The target is an HNH nuclease domain-containing protein: MEALRKKADDLFFEACRKKYGERCLICGRLYDKAHHFFCKGMFQHLRYDLDNGVNLCMTHHSMIHQTGEKKVVENQIIEIRGKDWFNDLRRRANNMPHSFKSKKWYQDNITRLKEYIYEKNQEEKN

The starting binder is a nanobody, numbered sequentially along its chain: QVQLVESGGGLVQAGGSLRLSCAASRSDVRLYYVGWYRQAPGKQRELVADINLFGTTNYADSVKGRFTIARDNAKNTAYLQMNSLKPEDTAVYYCNALVFGGGERDLWGQGTQVTVSS

Structure prediction before any mutation:
Amino acid sequence: MEALRKKADDLFFEACRKKYGERCLICGRLYDKAHHFFCKGMFQHLRYDLDNGVNLCMTHHSMIHQTGEKKVVENQIIEIRGKDWFNDLRRRANNMPHSFKSKKWYQDNITRLKEYIYEKNQEEKN
Amino acid sequence: QVQLVESGGGLVQAGGSLRLSCAASRSDVRLYYVGWYRQAPGKQRELVADINLFGTTNYADSVKGRFTIARDNAKNTAYLQMNSLKPEDTAVYYCNALVFGGGERDLWGQGTQVTVSS
């Protein structure tokens, strides 16, 4: 289970890079890594959902972990991506599936993420 | 296909001014980040100025106080006002933008020549 989780995590970050590029959503500087908009601790079923990924630079990622700045950064993300994105993601966040975090769940996410990366690689060649 | 359209380049004497514009070729996309870069012959492309959706700006030290980046969200356009131009500002200027509209995209314009004569 630990090995499958690490593999899925690595694929998630690579898929976010392919989907969103290497630029911070907020400032356009080089990103550090993808941030989970709905945190993976409380919203584990969204851990590998690409719509839940937000590429942020070190500065904006750090602000999310600071008490007074988190809401400012989150509101900026919502403004950029739009309310339709946020409402749909929130609906999925509130809809906890009956079963997840199984071996099959990780394997299904690994397969889906690999397919996404492959498709993006083909688009870059065209 | 979305393209960035640059305009406003040209030839100007030292001390003069130019205003560069950058707009998306389609109205159904929004520019969230815009950066102006420049490349002089034999040199690497460098960031000149950028602005995000919220109006936060950054400037290269060599242009600070002389250049101003601004955006008009109603027109989906960004501007680089270049004042007190010097011969060393001579370069091809490129617009770079992060665009939403059918996904997130990182786009570059074709470039516009700015030549400052002494």

All structures and outcomes here are computed predictions, with no measured affinities behind them.

## Tyr32→His

The binder's Tyr32, in CDR1, rests against Ile80 on a target helix. How is binding affected by Tyr32→His?

Negatively, according to the prediction, so the starting design remains the current lead. The variant cannot be placed reliably on the target, which leaves no contacts to explain the drop.

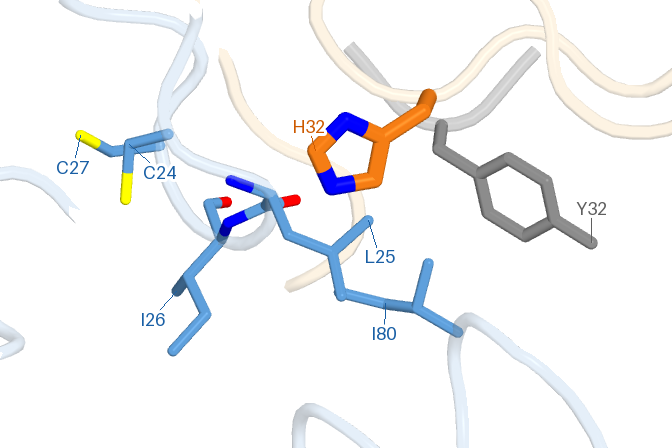
Tyr32→His near target Leu25 and Ile80, with the old side chain in gray, the new one in orange and target residues in blue. Only one of the repeated predictions is pictured each time, with dashes for its possible hydrogen bonds; only those that persist from model to model count as bonds in the text.

## Phe100→Trp

In CDR3, the binder's Phe100 lies against target Ile80 and Arg81. Should the Phe100→Trp variant bind worse than the current lead?

No, it is predicted to bind better, and the swap is kept. Trp100 presses on target Tyr20 and Arg81 and hydrogen bonds to the Arg81 backbone. Nearby, the binder's Gly102 gains a backbone hydrogen bond to target Lys19, while its Glu104 loses a salt bridge to target Arg81. Tryptophan probably suits this spot because it pairs a broader ring with an NH donor that phenylalanine lacks.

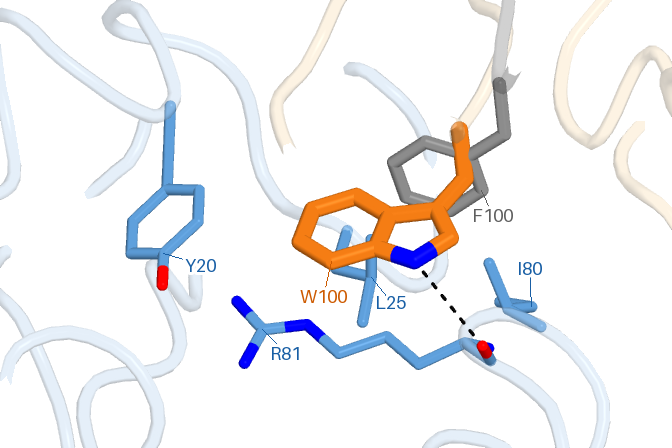
Phe100→Trp with target Tyr20, Leu25, Ile80 and Arg81.

## Glu104→Gln

The binder's Glu104, also in CDR3, now just leans on target Tyr20. Is Glu104→Gln an improvement or a regression?

A predicted improvement, and this variant becomes the current lead. Gln104 stays against target Tyr20 and adds hydrogen bonds to the backbones of Tyr20 and Arg23. With its salt bridge gone, glutamate's charge may have had little to offer, whereas an amide of similar size can donate hydrogen bonds to backbone carbonyls.

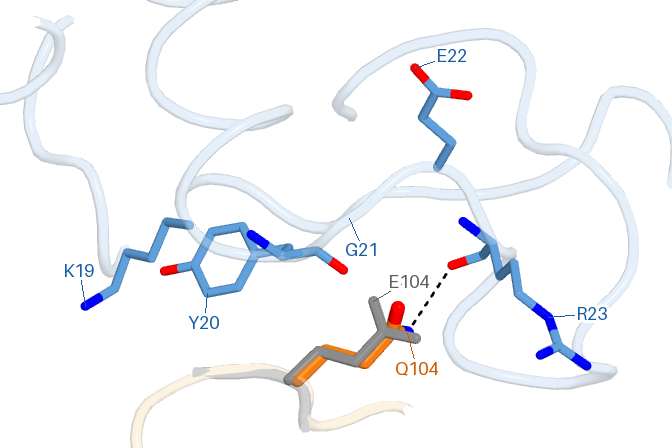
Glu104→Gln beside the target stretch from Lys19 to Arg23.

## Tyr32→Asn

In the current lead, Tyr32 of CDR1 touches target Leu25 and Ile80. What does Tyr32→Asn do to binding?

It strengthens predicted binding and is carried forward. Asn32 still reaches target Ile80, and the binder's Phe54 picks up a contact with target Ile26. A smaller residue may let the neighboring loops settle closer. Histidine is also smaller than tyrosine and fared worse, though in the starting design, so size alone is an incomplete explanation.

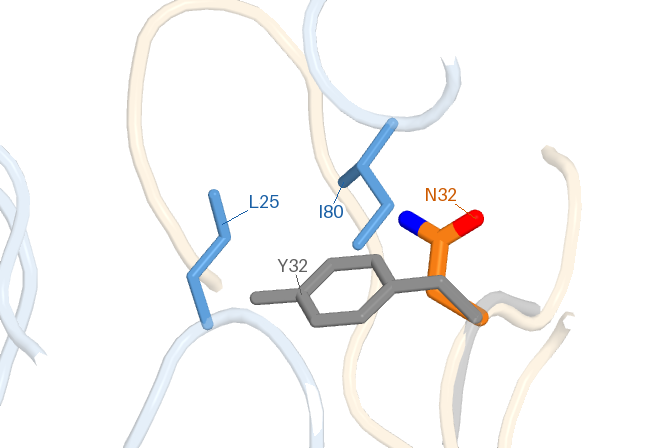
Tyr32→Asn with target Leu25 and Ile80.

## Asn58→Thr/Asp106→Tyr

The binder's Asn58, in CDR2, grazes target Arg29, and its Asp106, in CDR3, forms a salt bridge with target Arg23. Should we expect weaker binding from Asn58→Thr/Asp106→Tyr?

Yes, far weaker in the model, and the pair is dropped. Thr58 hydrogen bonds to target Arg29, while Tyr106 lies on target Arg23 and bonds to the Cys24 backbone. But the salt bridge is gone, the binder's Asn52 and Phe54 both let go of target Ile26, and its Leu98 shifts from target Arg23 to Leu25. The lost charge pair is a plausible cause, although this variant cannot separate the two swaps.

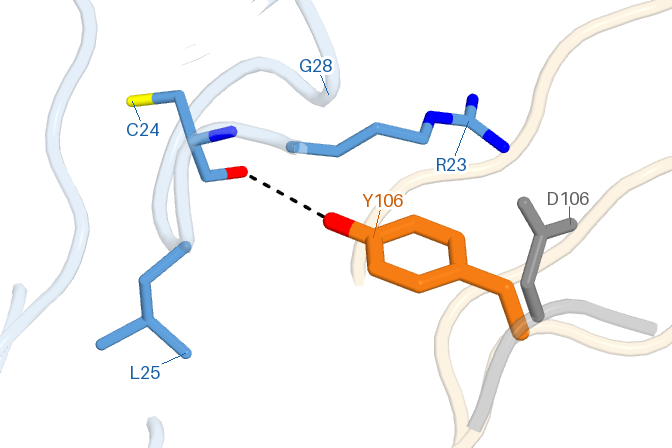
Asp106→Tyr with target Arg23, Cys24, Leu25 and Gly28.

## Gln104→Gly

The binder's Gln104 hydrogen bonds to the target backbone at Tyr20 and Arg23 and sits against Tyr20 and Leu25. Is Gln104→Gly a step forward or back?

A large step back in predicted binding, so glutamine stays. Gly104 only skims target Lys19, Tyr20 and Gly21. The binder's Asn32 gains a bond to the backbone of target Leu25, but other contacts disappear, including a salt bridge from binder Arg30 to target Glu79. Removing the side chain probably both unmoors CDR3 and makes it floppier.

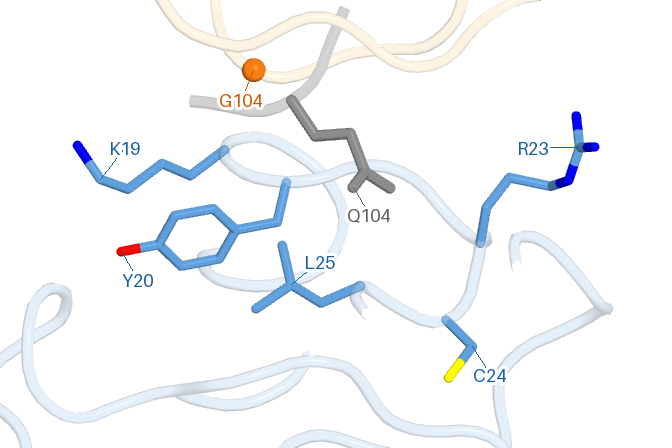
Gln104→Gly with target Lys19, Tyr20, Arg23 and Leu25.

## Asn52→Lys/Leu53→Arg

In CDR2, Asn52 hydrogen bonds to the backbone of target Ile26, and Leu53 brushes target Glu79 and Ile80. How does binding respond to Asn52→Lys/Leu53→Arg?

Very badly, the prediction says, and neither swap is kept. Lys52 rests on target Cys27 without the backbone bond, and Arg53 stays at the fringe, making no salt bridge to target Glu79. The binder's Arg30 and Asp50 also lose their salt bridges to target Glu79 and Arg29. Two long, positive side chains may disturb the fit here, though either could be mainly responsible.

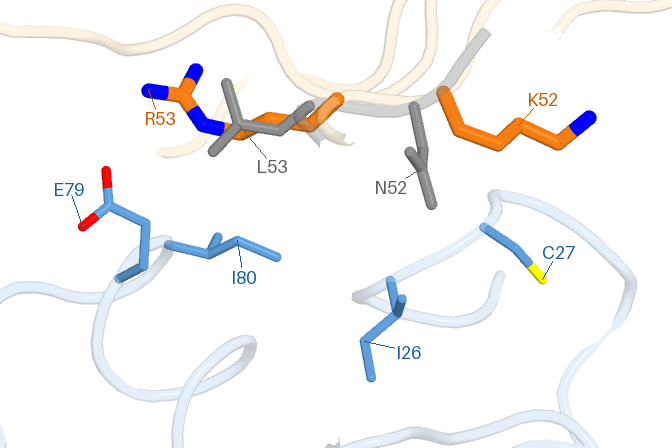
Asn52→Lys/Leu53→Arg with target Ile26, Cys27, Glu79 and Ile80.

## Arg30→Tyr/Asp106→Gln

The binder's Arg30, in CDR1, pairs with target Glu79 and hydrogen bonds to the backbones of Glu79 and Ile80. Its Asp106 pairs with target Arg23. Would Arg30→Tyr/Asp106→Gln bind less well than the current lead?

Yes, it is expected to bind much less well and is set aside. Tyr30 finds no lasting contact. Gln106 hydrogen bonds to target Arg23, and the binder's Asn32 to the backbone of target Leu25. These bonds seem a poor trade for the charge pairs, but the cost cannot be divided between the swaps.

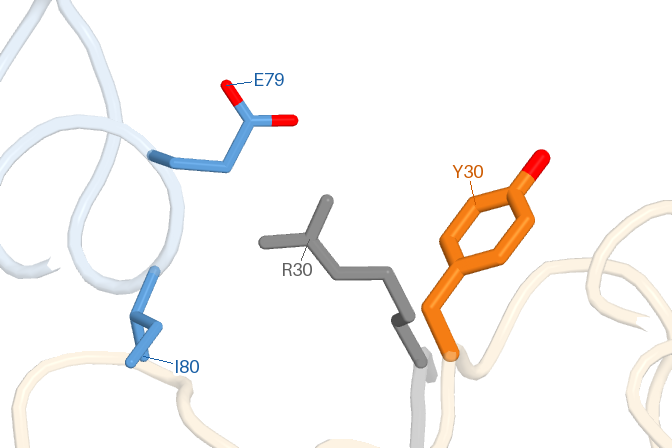
Arg30→Tyr with target Glu79 and Ile80.

## Asp106→Tyr

Here the binder's Asp106, the salt bridge partner of target Arg23, changes alone. Is Asp106→Tyr a gain or a loss?

A large predicted loss, so aspartate remains. Tyr106 lies against target Arg23 but cannot balance its charge. Once again the binder's Asn52 loses its bond to target Ile26 and its Leu98 slides from target Arg23 to Leu25. This swap is enough to do the damage without Asn58→Thr, which suggests that the negative charge at binder position 106 matters.

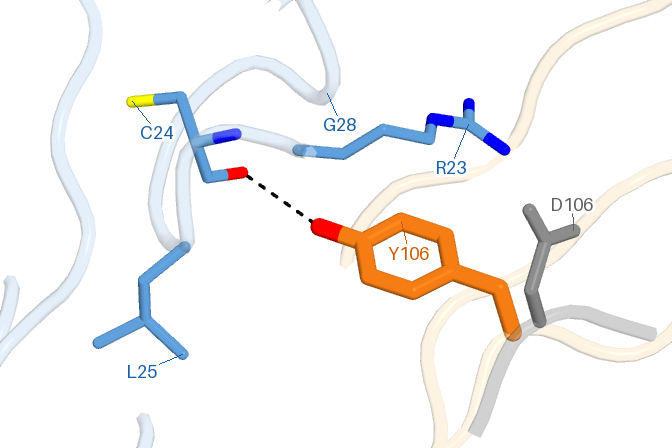
Asp106→Tyr beside target Arg23, Cys24, Leu25 and Gly28.

## Arg30→Tyr/Gly103→Leu

The binder's Arg30 holds target Glu79 and Ile80, while Gly103 in CDR3 lightly touches target Lys19 and Tyr20. What is the effect of Arg30→Tyr/Gly103→Leu?

Computed binding falls sharply, and the current lead stands. Tyr30 bonds to the backbone of target Ile80 but has no salt bridge, and Leu103 hardly reaches target Lys19. The binder's Gly102 loses its bond to that lysine, and its Gln104 no longer rests on target Tyr20. Both variants with Arg30→Tyr fare poorly, hinting that the arginine is valuable, but each carries a second swap.

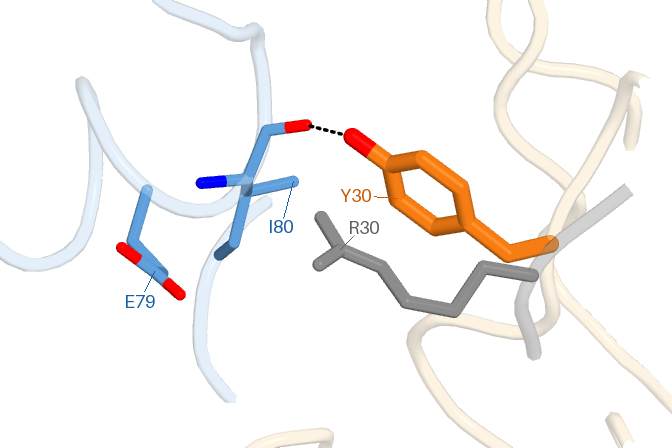
Arg30→Tyr next to target Glu79 and Ile80.

## Gly102→Tyr

The binder's Gly102, in CDR3, uses its backbone to hydrogen bond with target Lys19. Should Gly102→Tyr weaken binding?

Yes, severely in the prediction, so glycine is retained. Tyr102 has no stable hold on the target, and the binder's Trp100 loses touch with target Leu25, although its Tyr33 gains contact with target Arg23. Glycine permits backbone angles that other residues resist, and the loop may depend on that freedom here.

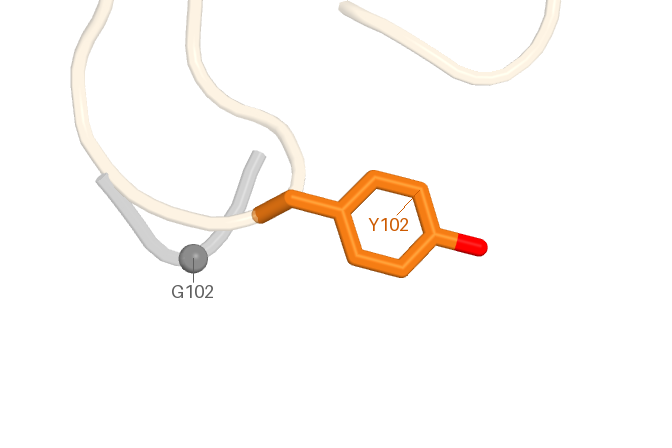
Gly102→Tyr, with no target residue close enough to draw.

## Asn52→Val/Phe54→Tyr

In CDR2, Asn52 bonds to the backbone of target Ile26, and Phe54 nestles among target Ile26, Gln76, Glu79 and Ile80. Does Asn52→Val/Phe54→Tyr improve on the current lead or fall behind it?

It falls far behind in modelled binding and is discarded. Val52 touches target Cys27, but its side chain cannot hydrogen bond. Tyr54 keeps target Gln76 and Glu79 while losing both isoleucines, and the binder's Arg30 loses its salt bridge. The missing amide, a hydroxyl added near a greasy patch, or both could be to blame.

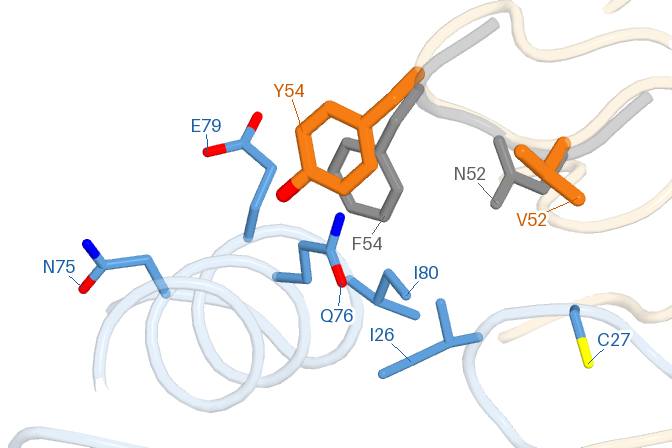
Asn52→Val/Phe54→Tyr with target Ile26, Cys27, Gln76, Glu79 and Ile80.

## Val29→Ser

The binder's Val29, in CDR1, makes no consistent contact with the target. How is binding affected by Val29→Ser?

It isn't, really: the prediction is about the same, and the swap is not adopted. Ser29 also stays clear of the target, probably explaining why a small polar residue serves about as well as a hydrophobic one.

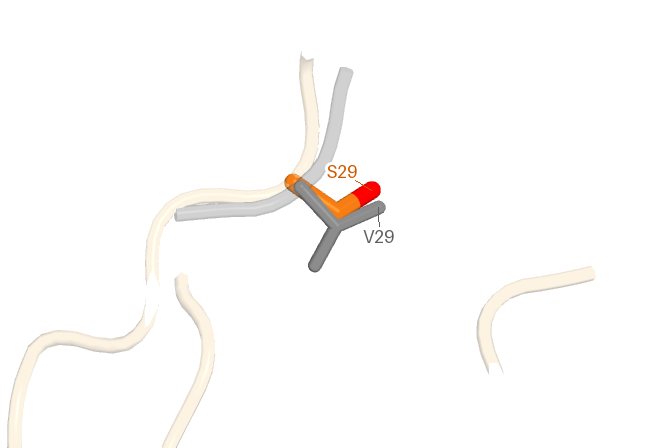
Val29→Ser, with no target residue within drawing range.

## Asn96→Asp/Leu98→Tyr

Both of these CDR3 residues engage target Arg23, Asn96 through a hydrogen bond and Leu98 by lying against it. Is Asn96→Asp/Leu98→Tyr likely to bind worse than the current lead?

Yes, far worse by the computation, and it goes no further. An acid beside an arginine sounds attractive, but the model finds no dependable arrangement for this complex. Contacts therefore cannot explain the result or single out either swap.

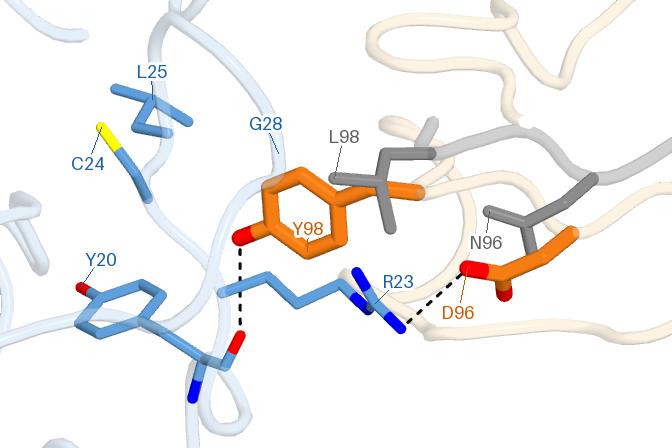
Asn96→Asp/Leu98→Tyr with target Tyr20, Arg23, Cys24 and Leu25.

## Arg105→Leu

The binder's Arg105 sits in CDR3 with no regular partner on the target. Is Arg105→Leu an improvement or a regression?

Neither. It is predicted to perform on par, and the current lead is unchanged. Leu105 is no more engaged than the arginine, so this side chain appears to matter little by itself.

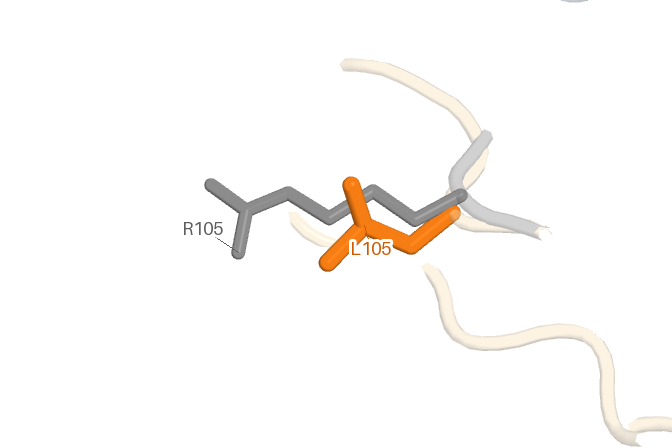
Arg105→Leu, with no target residue near enough to show.

## Gly101→Thr/Arg105→Leu

Neither Gly101 nor Arg105 in the binder's CDR3 keeps up a contact with the target. What happens to binding with Gly101→Thr/Arg105→Leu?

It is predicted to improve, and both swaps enter the current lead. The contacts do not explain why: neither new residue settles on the target, and the binder's Gly102 loses its bond to target Lys19. Since Arg105→Leu alone was neutral, the gain likely comes from Thr101, by itself or together with Leu105. Threonine might stiffen the loop in a useful shape.

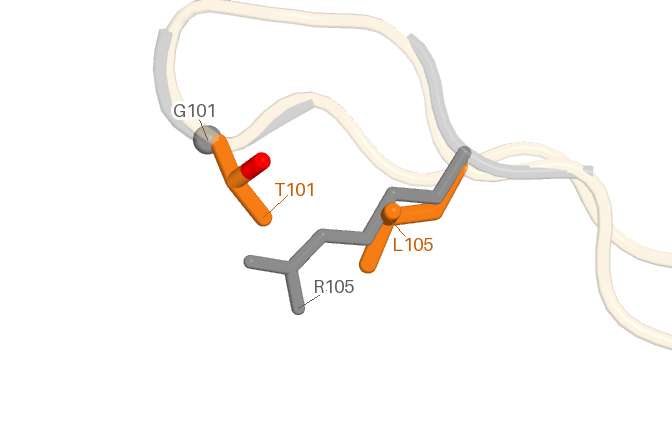
Gly101→Thr/Arg105→Leu, with no target residue close enough to appear.

## Phe54→Ile

The binder's Phe54, in CDR2, spans target Ile26 in a loop and Gln76, Glu79 and Ile80 in a helix. Should Phe54→Ile bind more weakly than the current lead?

Yes, the model has it much weaker, so phenylalanine stays. Ile54 reaches only target Gln76. The binder's Leu53 gains contact with target Ile80 and its Gly102 regains the bond to target Lys19, but these do not make up the difference. Being hydrophobic is apparently not enough, and a broad, flat ring may be needed to bridge loop and helix.

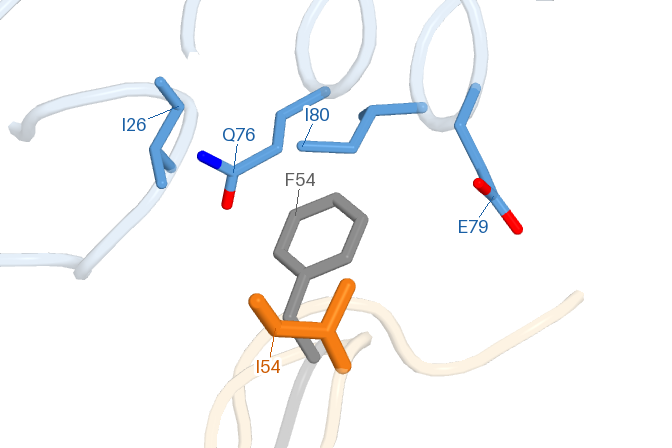
Phe54→Ile with target Ile26, Gln76, Glu79 and Ile80.

## Leu98→Trp

The binder's Leu98, in CDR3, rests on target Arg23. Does Leu98→Trp help or hurt?

It hurts predicted binding greatly and is not kept. Trp98 spreads over target Arg23, Cys24, Leu25 and Gly28, and the binder's Tyr37 gains a bond to that arginine. However, binder Trp100 loses target Leu25, and binder Gln104 loses both its packing against target Tyr20 and its bond to the Arg23 backbone. The bulky ring seems to win its contacts by displacing more useful ones.

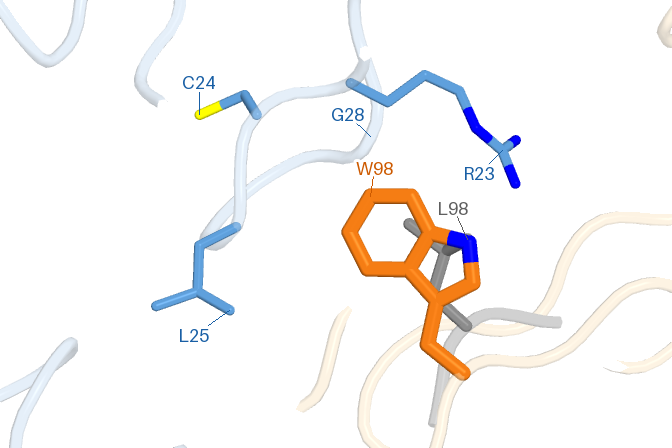
Leu98→Trp with target Arg23, Cys24, Leu25 and Gly28.

## The final design and its lessons

The best design overall carries Tyr32→Asn/Phe100→Trp/Gly101→Thr/Glu104→Gln/Arg105→Leu. It is predicted to bind far better than the starting nanobody, with a confidently modelled interface.

Its sequence is: QVQLVESGGGLVQAGGSLRLSCAASRSDVRLNYVGWYRQAPGKQRELVADINLFGTTNYADSVKGRFTIARDNAKNTAYLQMNSLKPEDTAVYYCNALVWTGGQLDLWGQGTQVTVSS

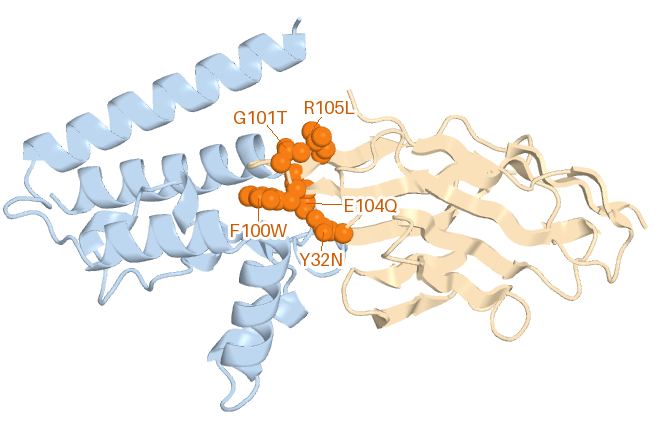
The final complex, with the target in pale blue, the binder in pale orange and side chains that differ from the start as orange spheres.

The predictions favor a binder that grips both the target loop from Arg23 to Arg29 and the helical surfaces beside it. Charges should be matched, with binder Asp106 facing target Arg23, binder Asp50 facing target Arg29 and binder Arg30 facing target Glu79. The evidence is most direct for Asp106. The predictions also favor side chains that hydrogen bond to the target's backbone, as the binder's Asn52, Trp100 and Gln104 do.

For packing, the binder does best with phenylalanine at 54, tryptophan at 100 and a compact asparagine at 32, all touching target Ile80. Its Tyr33 covers target Cys27 and Gly28, while its Asn96 and modestly sized Leu98 attend to target Arg23. Away from the contacts, binder positions 29 and 105 tolerate the swaps tried, and threonine at 101 appears helpful alongside Leu105.

The changes to avoid in the binder are removing the acid at 106, stripping the side chain from 104, giving up the ring at 54, and putting a large aromatic at 98 or 102. In these predictions, extra contact at one position is a poor bargain when it costs the salt bridges and backbone hydrogen bonds around it.